User: The target is GldH, a gliding motility-associated lipoprotein from Alloprevotella. How does this 89-residue minibinder sit on it?

Target: MRPFAFALLLSLLLVACNRHHVAKFSYRSTPVDGWESADTLIFPIDSLPADGRYALTIGVRTSSAYPYPFRTLALSIEARFLSQARYADTIYCSLTDHEGDVSGKGVSVYQYSFPVDTFQLHRGARGTITIHHIMRRNLLPGVSDVGIRLERL

Starting design: STDTTISILKIILKIILTLPLSSTVKIILLKILVKIAHDVYVKVKKKYDDNDNNDDDDSKKKRKKQKKQLKQLKTIMPEAQDAEEQLQQ

Structure prediction before any mutation:
């Protein structure tokens, strides 16, 4: 057996063992006719499985057929974990690179990930994460889905 | 027909998610399903937008049917994309 091939396989296994534990992964689709700024997306957190430090990441999905017309997507995010933690901020999600080209992953449907923050939380913690857009245009086209990933580090 | 295609896509998605397939095979099949569903969505959305310019009863009936089809596709596509993303992580 070649020692380098075995060492490479072992390294891949070690990387897999370091994977984070996903506590919440959920997406909401926006309406067919567009996403209104008053349409707040709600992501309930039922009960966390363990004590730990949790990382919140926002996901965005777009389509090449109905492209998002702006460079940036401005989101207002609130995360409220009963009696444990509260987060409220604005994030500016860049959906294009400096040349104006789409920066998402994919060919005809694009996926974007935007890390937000981390929280020290207890097992059994409950809460809600809410997201709405704060673009100047009330009825926002070109955003297919918005979601969250909450993972214990 | 479009309604038939959407029904088949729903069935195929359920089959992919329930069969004891490897993660690699599932990811490939989910990518193909998303592409097909997206192509159907684009075609129906274009017709839906074209019918928005008319106020007669026939156009209103077509728009209602097309909106229902679009809503069904907006259920299929994100379910498949969510499953694909979770299998990669």

Model: Binder helix 2 lies against target loops around Val32, Asp33 and Tyr66. Helix 3 runs from Val32 and Asp33 across strands bearing Phe25, Tyr27, Arg61 and Arg149. All structures and binding changes here are computed, not measured.

User: What happens with leucine in place of Lys45, in binder helix 2?

Model: Lys45 rests against the target's Val32 and Tyr66. The mutant is strongly disfavored by the calculation and has no reliable pose. Branched leucine may fit poorly where a long, flexible side chain lies.

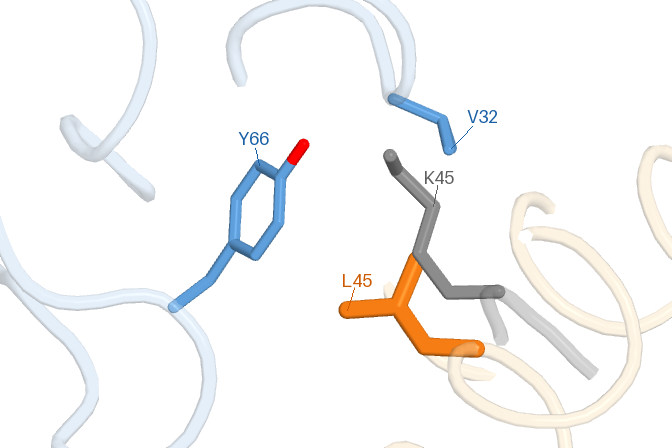
Leucine in place of Lys45 near Val32 and Tyr66, with the old side chain gray, the new one orange and target residues blue. Here and below, any dashes link polar atoms that lie close in one sampled model; some don't hold up in repeat predictions, and the text doesn't count them.

User: What about glutamate in place of both Val42 and Gln81?

Model: Val42 touches the target's Ala65 and Tyr66, with a backbone hydrogen bond to Tyr66; Gln81, in helix 3, touches target Arg61. This mutant ranks far worse. Its placement is uncertain, and neither substitution can be singled out.

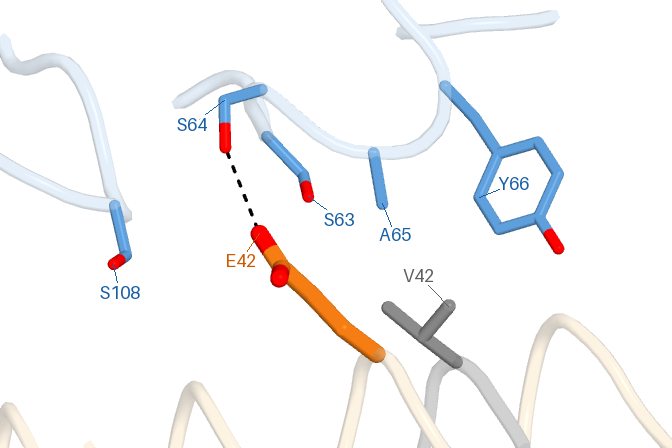
Glutamate in place of Val42, near target Ala65 and Tyr66.

User: And valine in place of His38, with tryptophan in place of Glu85?

Model: His38, in helix 2, hydrogen-bonds to target Ser63 and touches Val109. Glu85, in helix 3, lies against target Phe25 and forms salt bridges with Arg61 and Arg149. The modelled interface deteriorates sharply, leaving no dependable pose. Losing either set of polar contacts could be responsible.

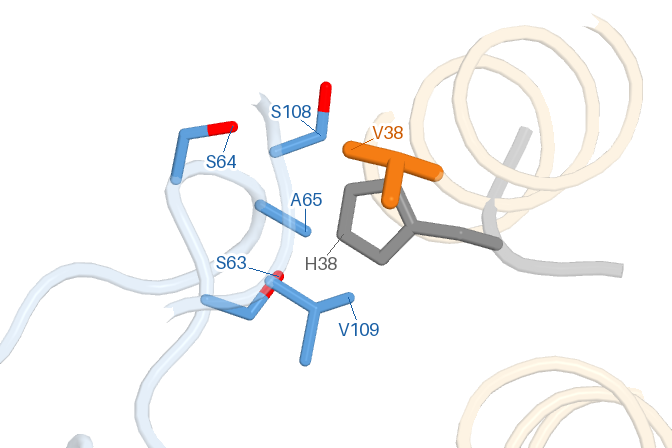
Valine in place of His38, near target Ser63 and Val109.

User: How about alanine in place of Ile36, with asparagine in place of Asp82?

Model: Ile36, in helix 2, has no consistent target contact. Asp82, in helix 3, sits against target Phe25 and Tyr27 and forms a salt bridge with Arg61. The mutant outperforms the start in silico and becomes the best design so far, so both substitutions carry forward. Asn82 keeps the aromatic contacts and hydrogen-bonds to Arg61, while Ala36 also makes no regular contact. A neutral amide may suit the aromatic surroundings better, but Ala36 could contribute indirectly.

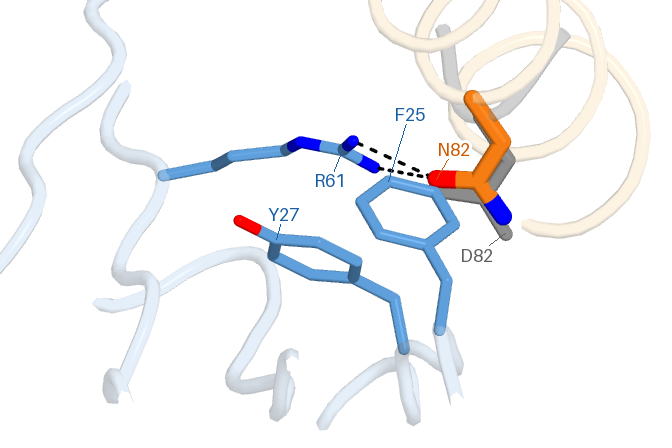
Asparagine in place of Asp82, near target Phe25, Tyr27 and Arg61.

User: Next, histidine in place of Tyr48 and asparagine in place of Gln86?

Model: Tyr48, in helix 2, touches target Val32 and Asp33 and hydrogen-bonds to the latter; Gln86, in helix 3, touches target Phe25. The pair is predicted to be highly deleterious. Asn86 still meets Phe25, but His48 has no stable contact, and binder Val42 loses its backbone bond to target Tyr66. Histidine's shorter reach is a plausible cause.

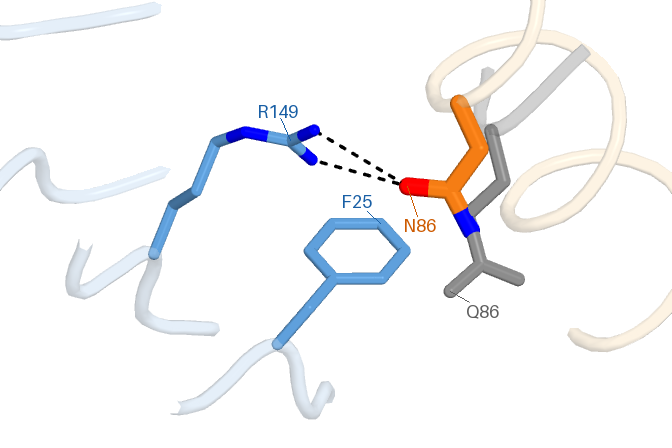
Asparagine in place of Gln86, near target Phe25 and Arg149.

User: What does arginine in place of Lys35 do, with leucine in place of Asn82?

Model: Lys35, in helix 2, grazes target Ser108, while Asn82 meets target Phe25, Tyr27 and Arg61. The mutant ranks much worse, without a trustworthy pose. Leucine cannot make the side-chain hydrogen bond to Arg61, though Arg35 may share the blame.

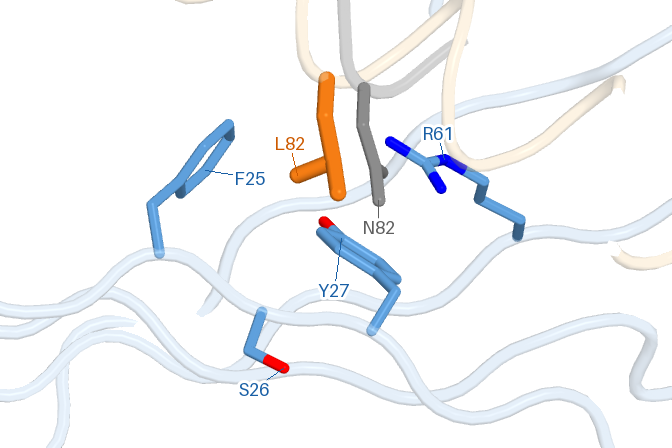
Leucine in place of Asn82, near target Phe25, Tyr27 and Arg61.

User: And lysine in place of Asp49, with phenylalanine in place of Lys71?

Model: Asp49, in helix 2, only brushes target Tyr66, as Lys71, in helix 3, does Val32. The calculation heavily disfavors this mutant and cannot place it reliably. Such marginal contacts do not explain the drop.

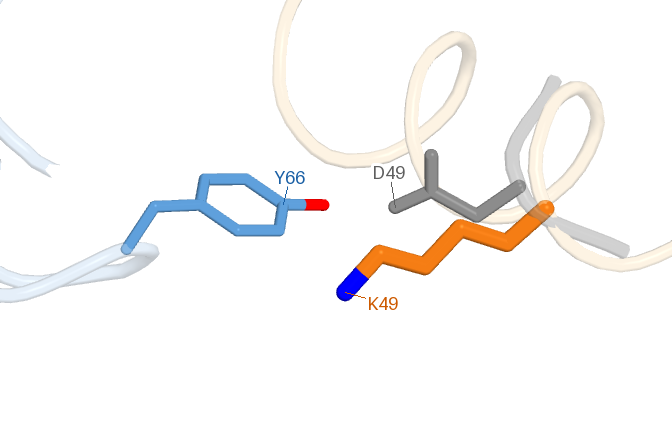
Lysine in place of Asp49, overlaid on the earlier pose near target Tyr66.

User: What about phenylalanine in place of His38?

Model: In the best design so far, His38 hydrogen-bonds to target Ser63 and touches Ser108 and Val109. The mutant underperforms in silico. Phe38 lies against all of these and Ala65, and binder Lys45 picks up contact with target Val32, but the hydrogen bond is gone. A larger, nonpolar ring may suit this serine-lined spot less well.

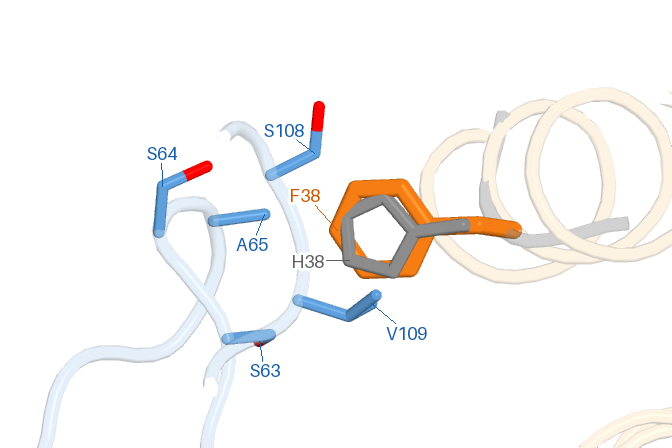
Phenylalanine in place of His38, near target Ser63, Ala65, Ser108 and Val109.

User: And methionine in place of His38, with arginine in place of Lys67?

Model: His38 has those same contacts, and Lys67, in helix 3, forms a salt bridge with target Asp33. The pair is predicted to be roughly neutral and is not kept. Arg67 preserves the bridge, while Met38 only skims target Ser63, Ala65 and Val109. Binder Lys45 gains contact with Val32 as Tyr48 loses it, and Val42 loses its Ala65 contact and backbone bond to Tyr66. The Ser63 bond thus seems dispensable here, perhaps because flexible methionine is easily accommodated or Arg67 compensates.

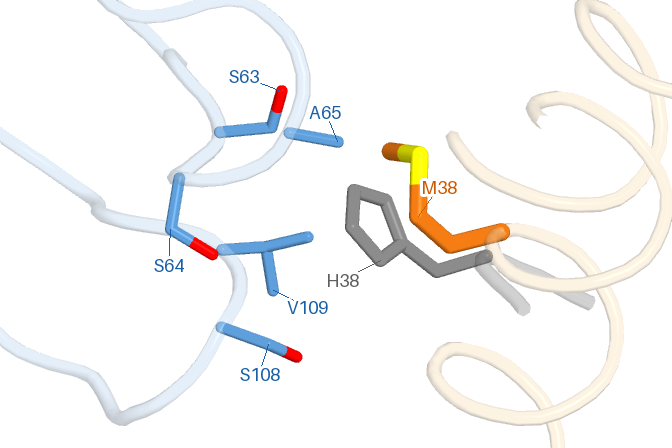
Methionine in place of His38, near target Ser63, Ala65 and Val109.

User: How does tryptophan in place of Lys46 fare?

Model: Lys46, in helix 2, makes only glancing contact with target Tyr66. The mutant ranks far worse, and no convincing pose emerges. The bulky ring may crowd the edge of the interface.

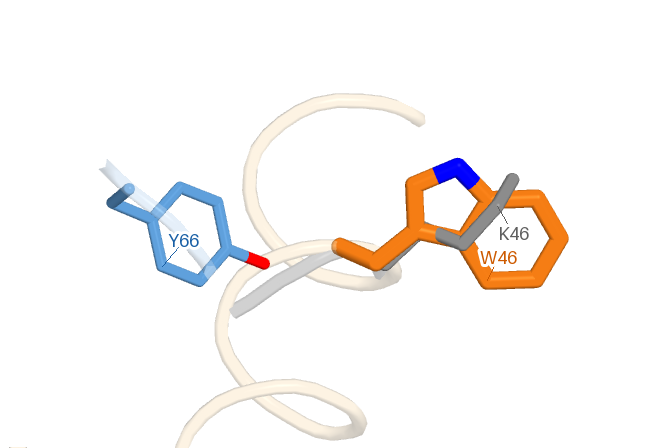
Tryptophan in place of Lys46, overlaid on the earlier pose near target Tyr66.

User: What about leucine in place of Lys71 and histidine in place of Gln81?

Model: Lys71 grazes target Val32, and Gln81 leans on target Arg61. This mutant underperforms badly in silico, with no settled pose. Both positions have now changed in other strongly disfavored pairs, but never alone, so the cause stays open.

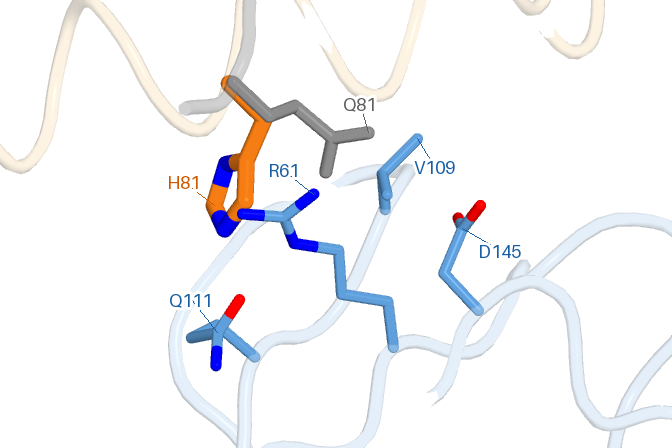
Histidine in place of Gln81, overlaid on the earlier pose near target Arg61 and Val109.

User: And glutamate in place of Pro78, with leucine in place of Glu85?

Model: Pro78, in helix 3, touches target Asp145; Glu85 meets target Phe25 and pairs with Arg61 and Arg149. The modelled interface deteriorates severely, and the pose becomes unreliable. Glu78 could repel Asp145, and Leu85 cannot form salt bridges; either might account for it.

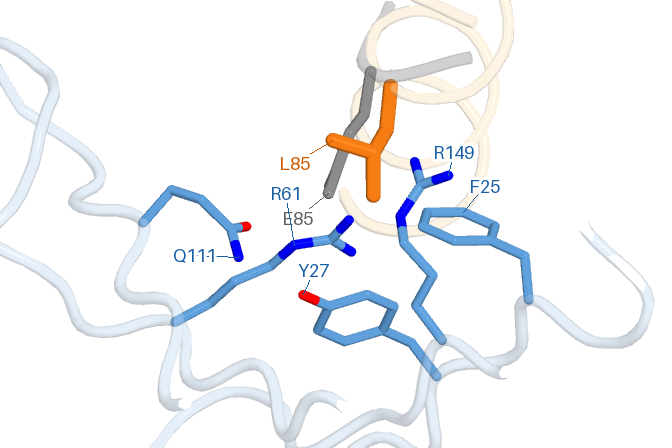
Leucine in place of Glu85, overlaid on the earlier pose near target Phe25, Arg61 and Arg149.

User: What about valine in place of both Tyr48 and Gln86?

Model: Tyr48 engages target Val32 and Asp33, and Gln86 touches target Phe25. The mutant is strongly disfavored by the calculation. Val86 still reaches Phe25, but Val48 has no lasting contact. Binder Val42 also loses its backbone bond to target Tyr66, and Glu85 its bridge to Arg149. As with histidine, this points to tyrosine's reach and hydroxyl, though position 86 changes in both mutants.

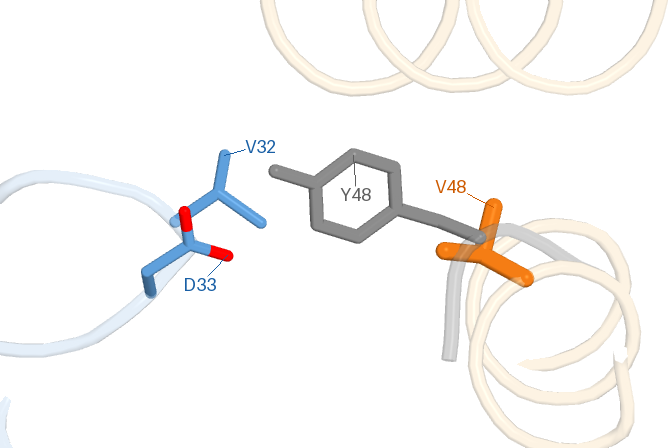
Valine in place of Tyr48, near target Val32 and Asp33.

User: And lysine in place of Glu85?

Model: Glu85 lies on target Phe25, its carboxylate paired with Arg61 and Arg149. The substitution is predicted to be very deleterious, with no credible pose. Lysine would bring positive charge to the arginines, and together with the tryptophan and leucine mutants, this suggests the position needs an acid.

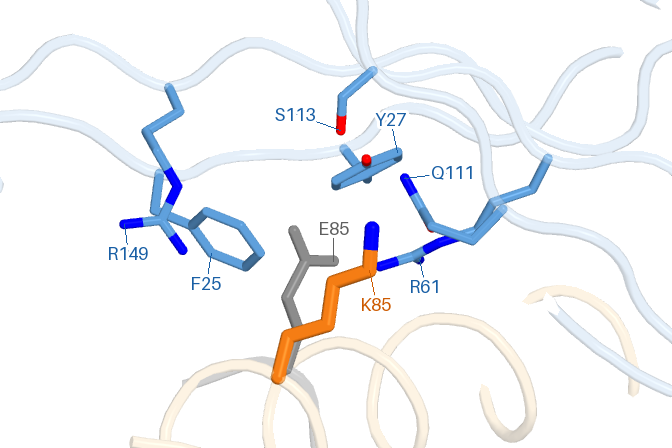
Lysine in place of Glu85, overlaid on the earlier pose near target Phe25, Arg61 and Arg149.

User: What does arginine in place of Pro78 do?

Model: Pro78 touches only target Asp145. The modelled interface improves, making this the best design so far, and Arg78 carries forward. It lies against target Tyr27 and Asp145 and hydrogen-bonds to Ser29, with a backbone hydrogen bond linking it to Arg61. Binder Gln81 gains contact with target Val109, and Gln89 a hydrogen bond to Arg149. Meanwhile, binder Lys74 loses its backbone bond to Ser29, and Glu85 its bridge to Arg149. Arginine's reach and positive charge probably suit this patch, and removing proline may also steady the helix.

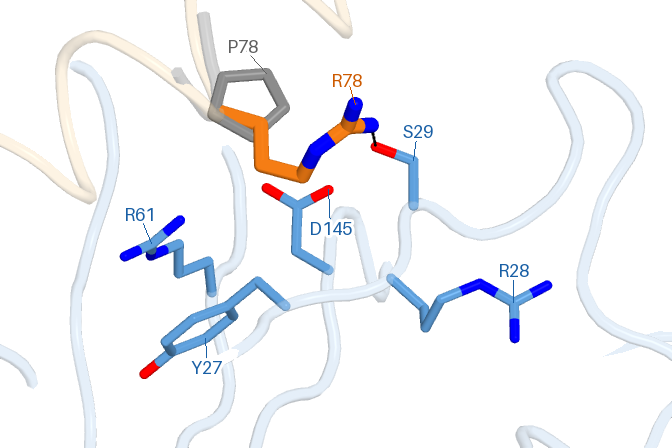
Arginine in place of Pro78, near target Tyr27, Ser29, Arg61 and Asp145.

User: And glycine in place of Val42, with glutamate in place of Lys46?

Model: Val42 touches target Tyr66 and shares a backbone hydrogen bond with it, while Lys46 just brushes it. The mutant ranks about level with the best design so far and is not kept. Gly42 skims target Ala65, and Glu46 makes no consistent contact. Binder Lys45, Gln81 and Gln89 lose their respective contacts with Tyr66, Val109 and Arg149. However, binder His38 now touches Ala65 and hydrogen-bonds to its backbone, which may offset the losses.

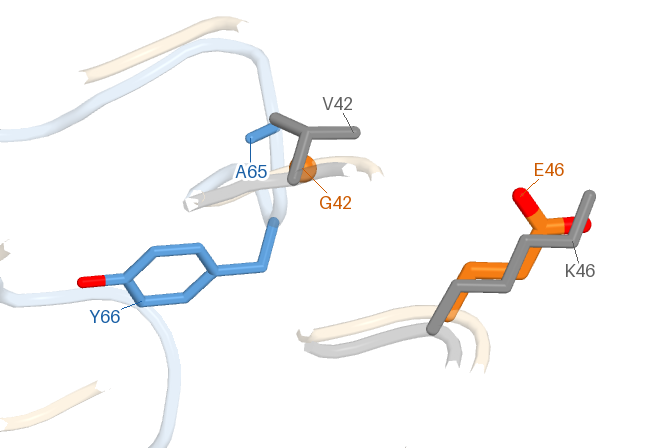
Glycine in place of Val42 and glutamate in place of Lys46, near target Ala65 and Tyr66.

User: Which design is best overall?

Model: The one with alanine in place of Ile36, arginine in place of Pro78 and asparagine in place of Asp82. It ranks far better than the start, with a confidently predicted interface.

Final design: STDTTISILKIILKIILTLPLSSTVKIILLKILVKAAHDVYVKVKKKYDDNDNNDDDDSKKKRKKQKKQLKQLKTIMREAQNAEEQLQQ

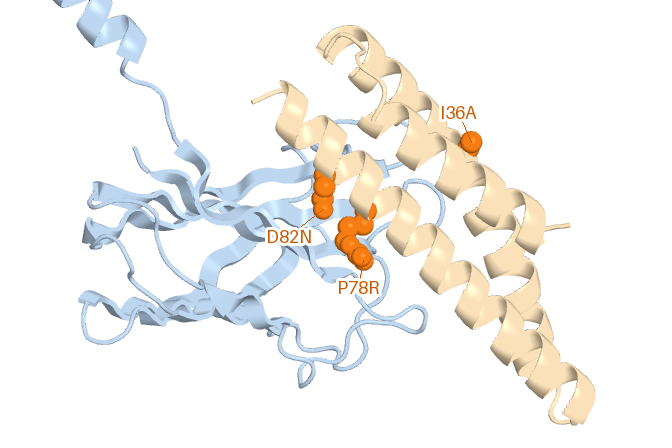
The whole final complex, with the target pale blue, the binder pale orange and side chains that differ from the start as orange spheres.

User: What does this target want from a binder?

Model: On binder helix 3, the predictions favor an acid at 85 facing target Arg61, arginine at 78 reaching Tyr27, Ser29 and Asp145, and a positive side chain at 67 for Asp33. They also favor a small hydrogen-bonding residue at 82 beside Phe25, Tyr27 and Arg61, although asparagine's benefit is not separated from that of Ala36.

On helix 2, they favor lysine at 45 against target Tyr66 and, from paired substitutions, tyrosine at 48 for Val32 and Asp33. His38 suits target Ser63, while methionine there and glycine at 42 are tolerated in their respective pairs.

They argue against lysine at 85, leucine at 45, tryptophan at 46 and phenylalanine at 38, and less certainly against shortening Tyr48 or making 82 or 85 nonpolar. Well-placed polar and charged side chains tend to fare better in the calculation than added hydrophobic bulk.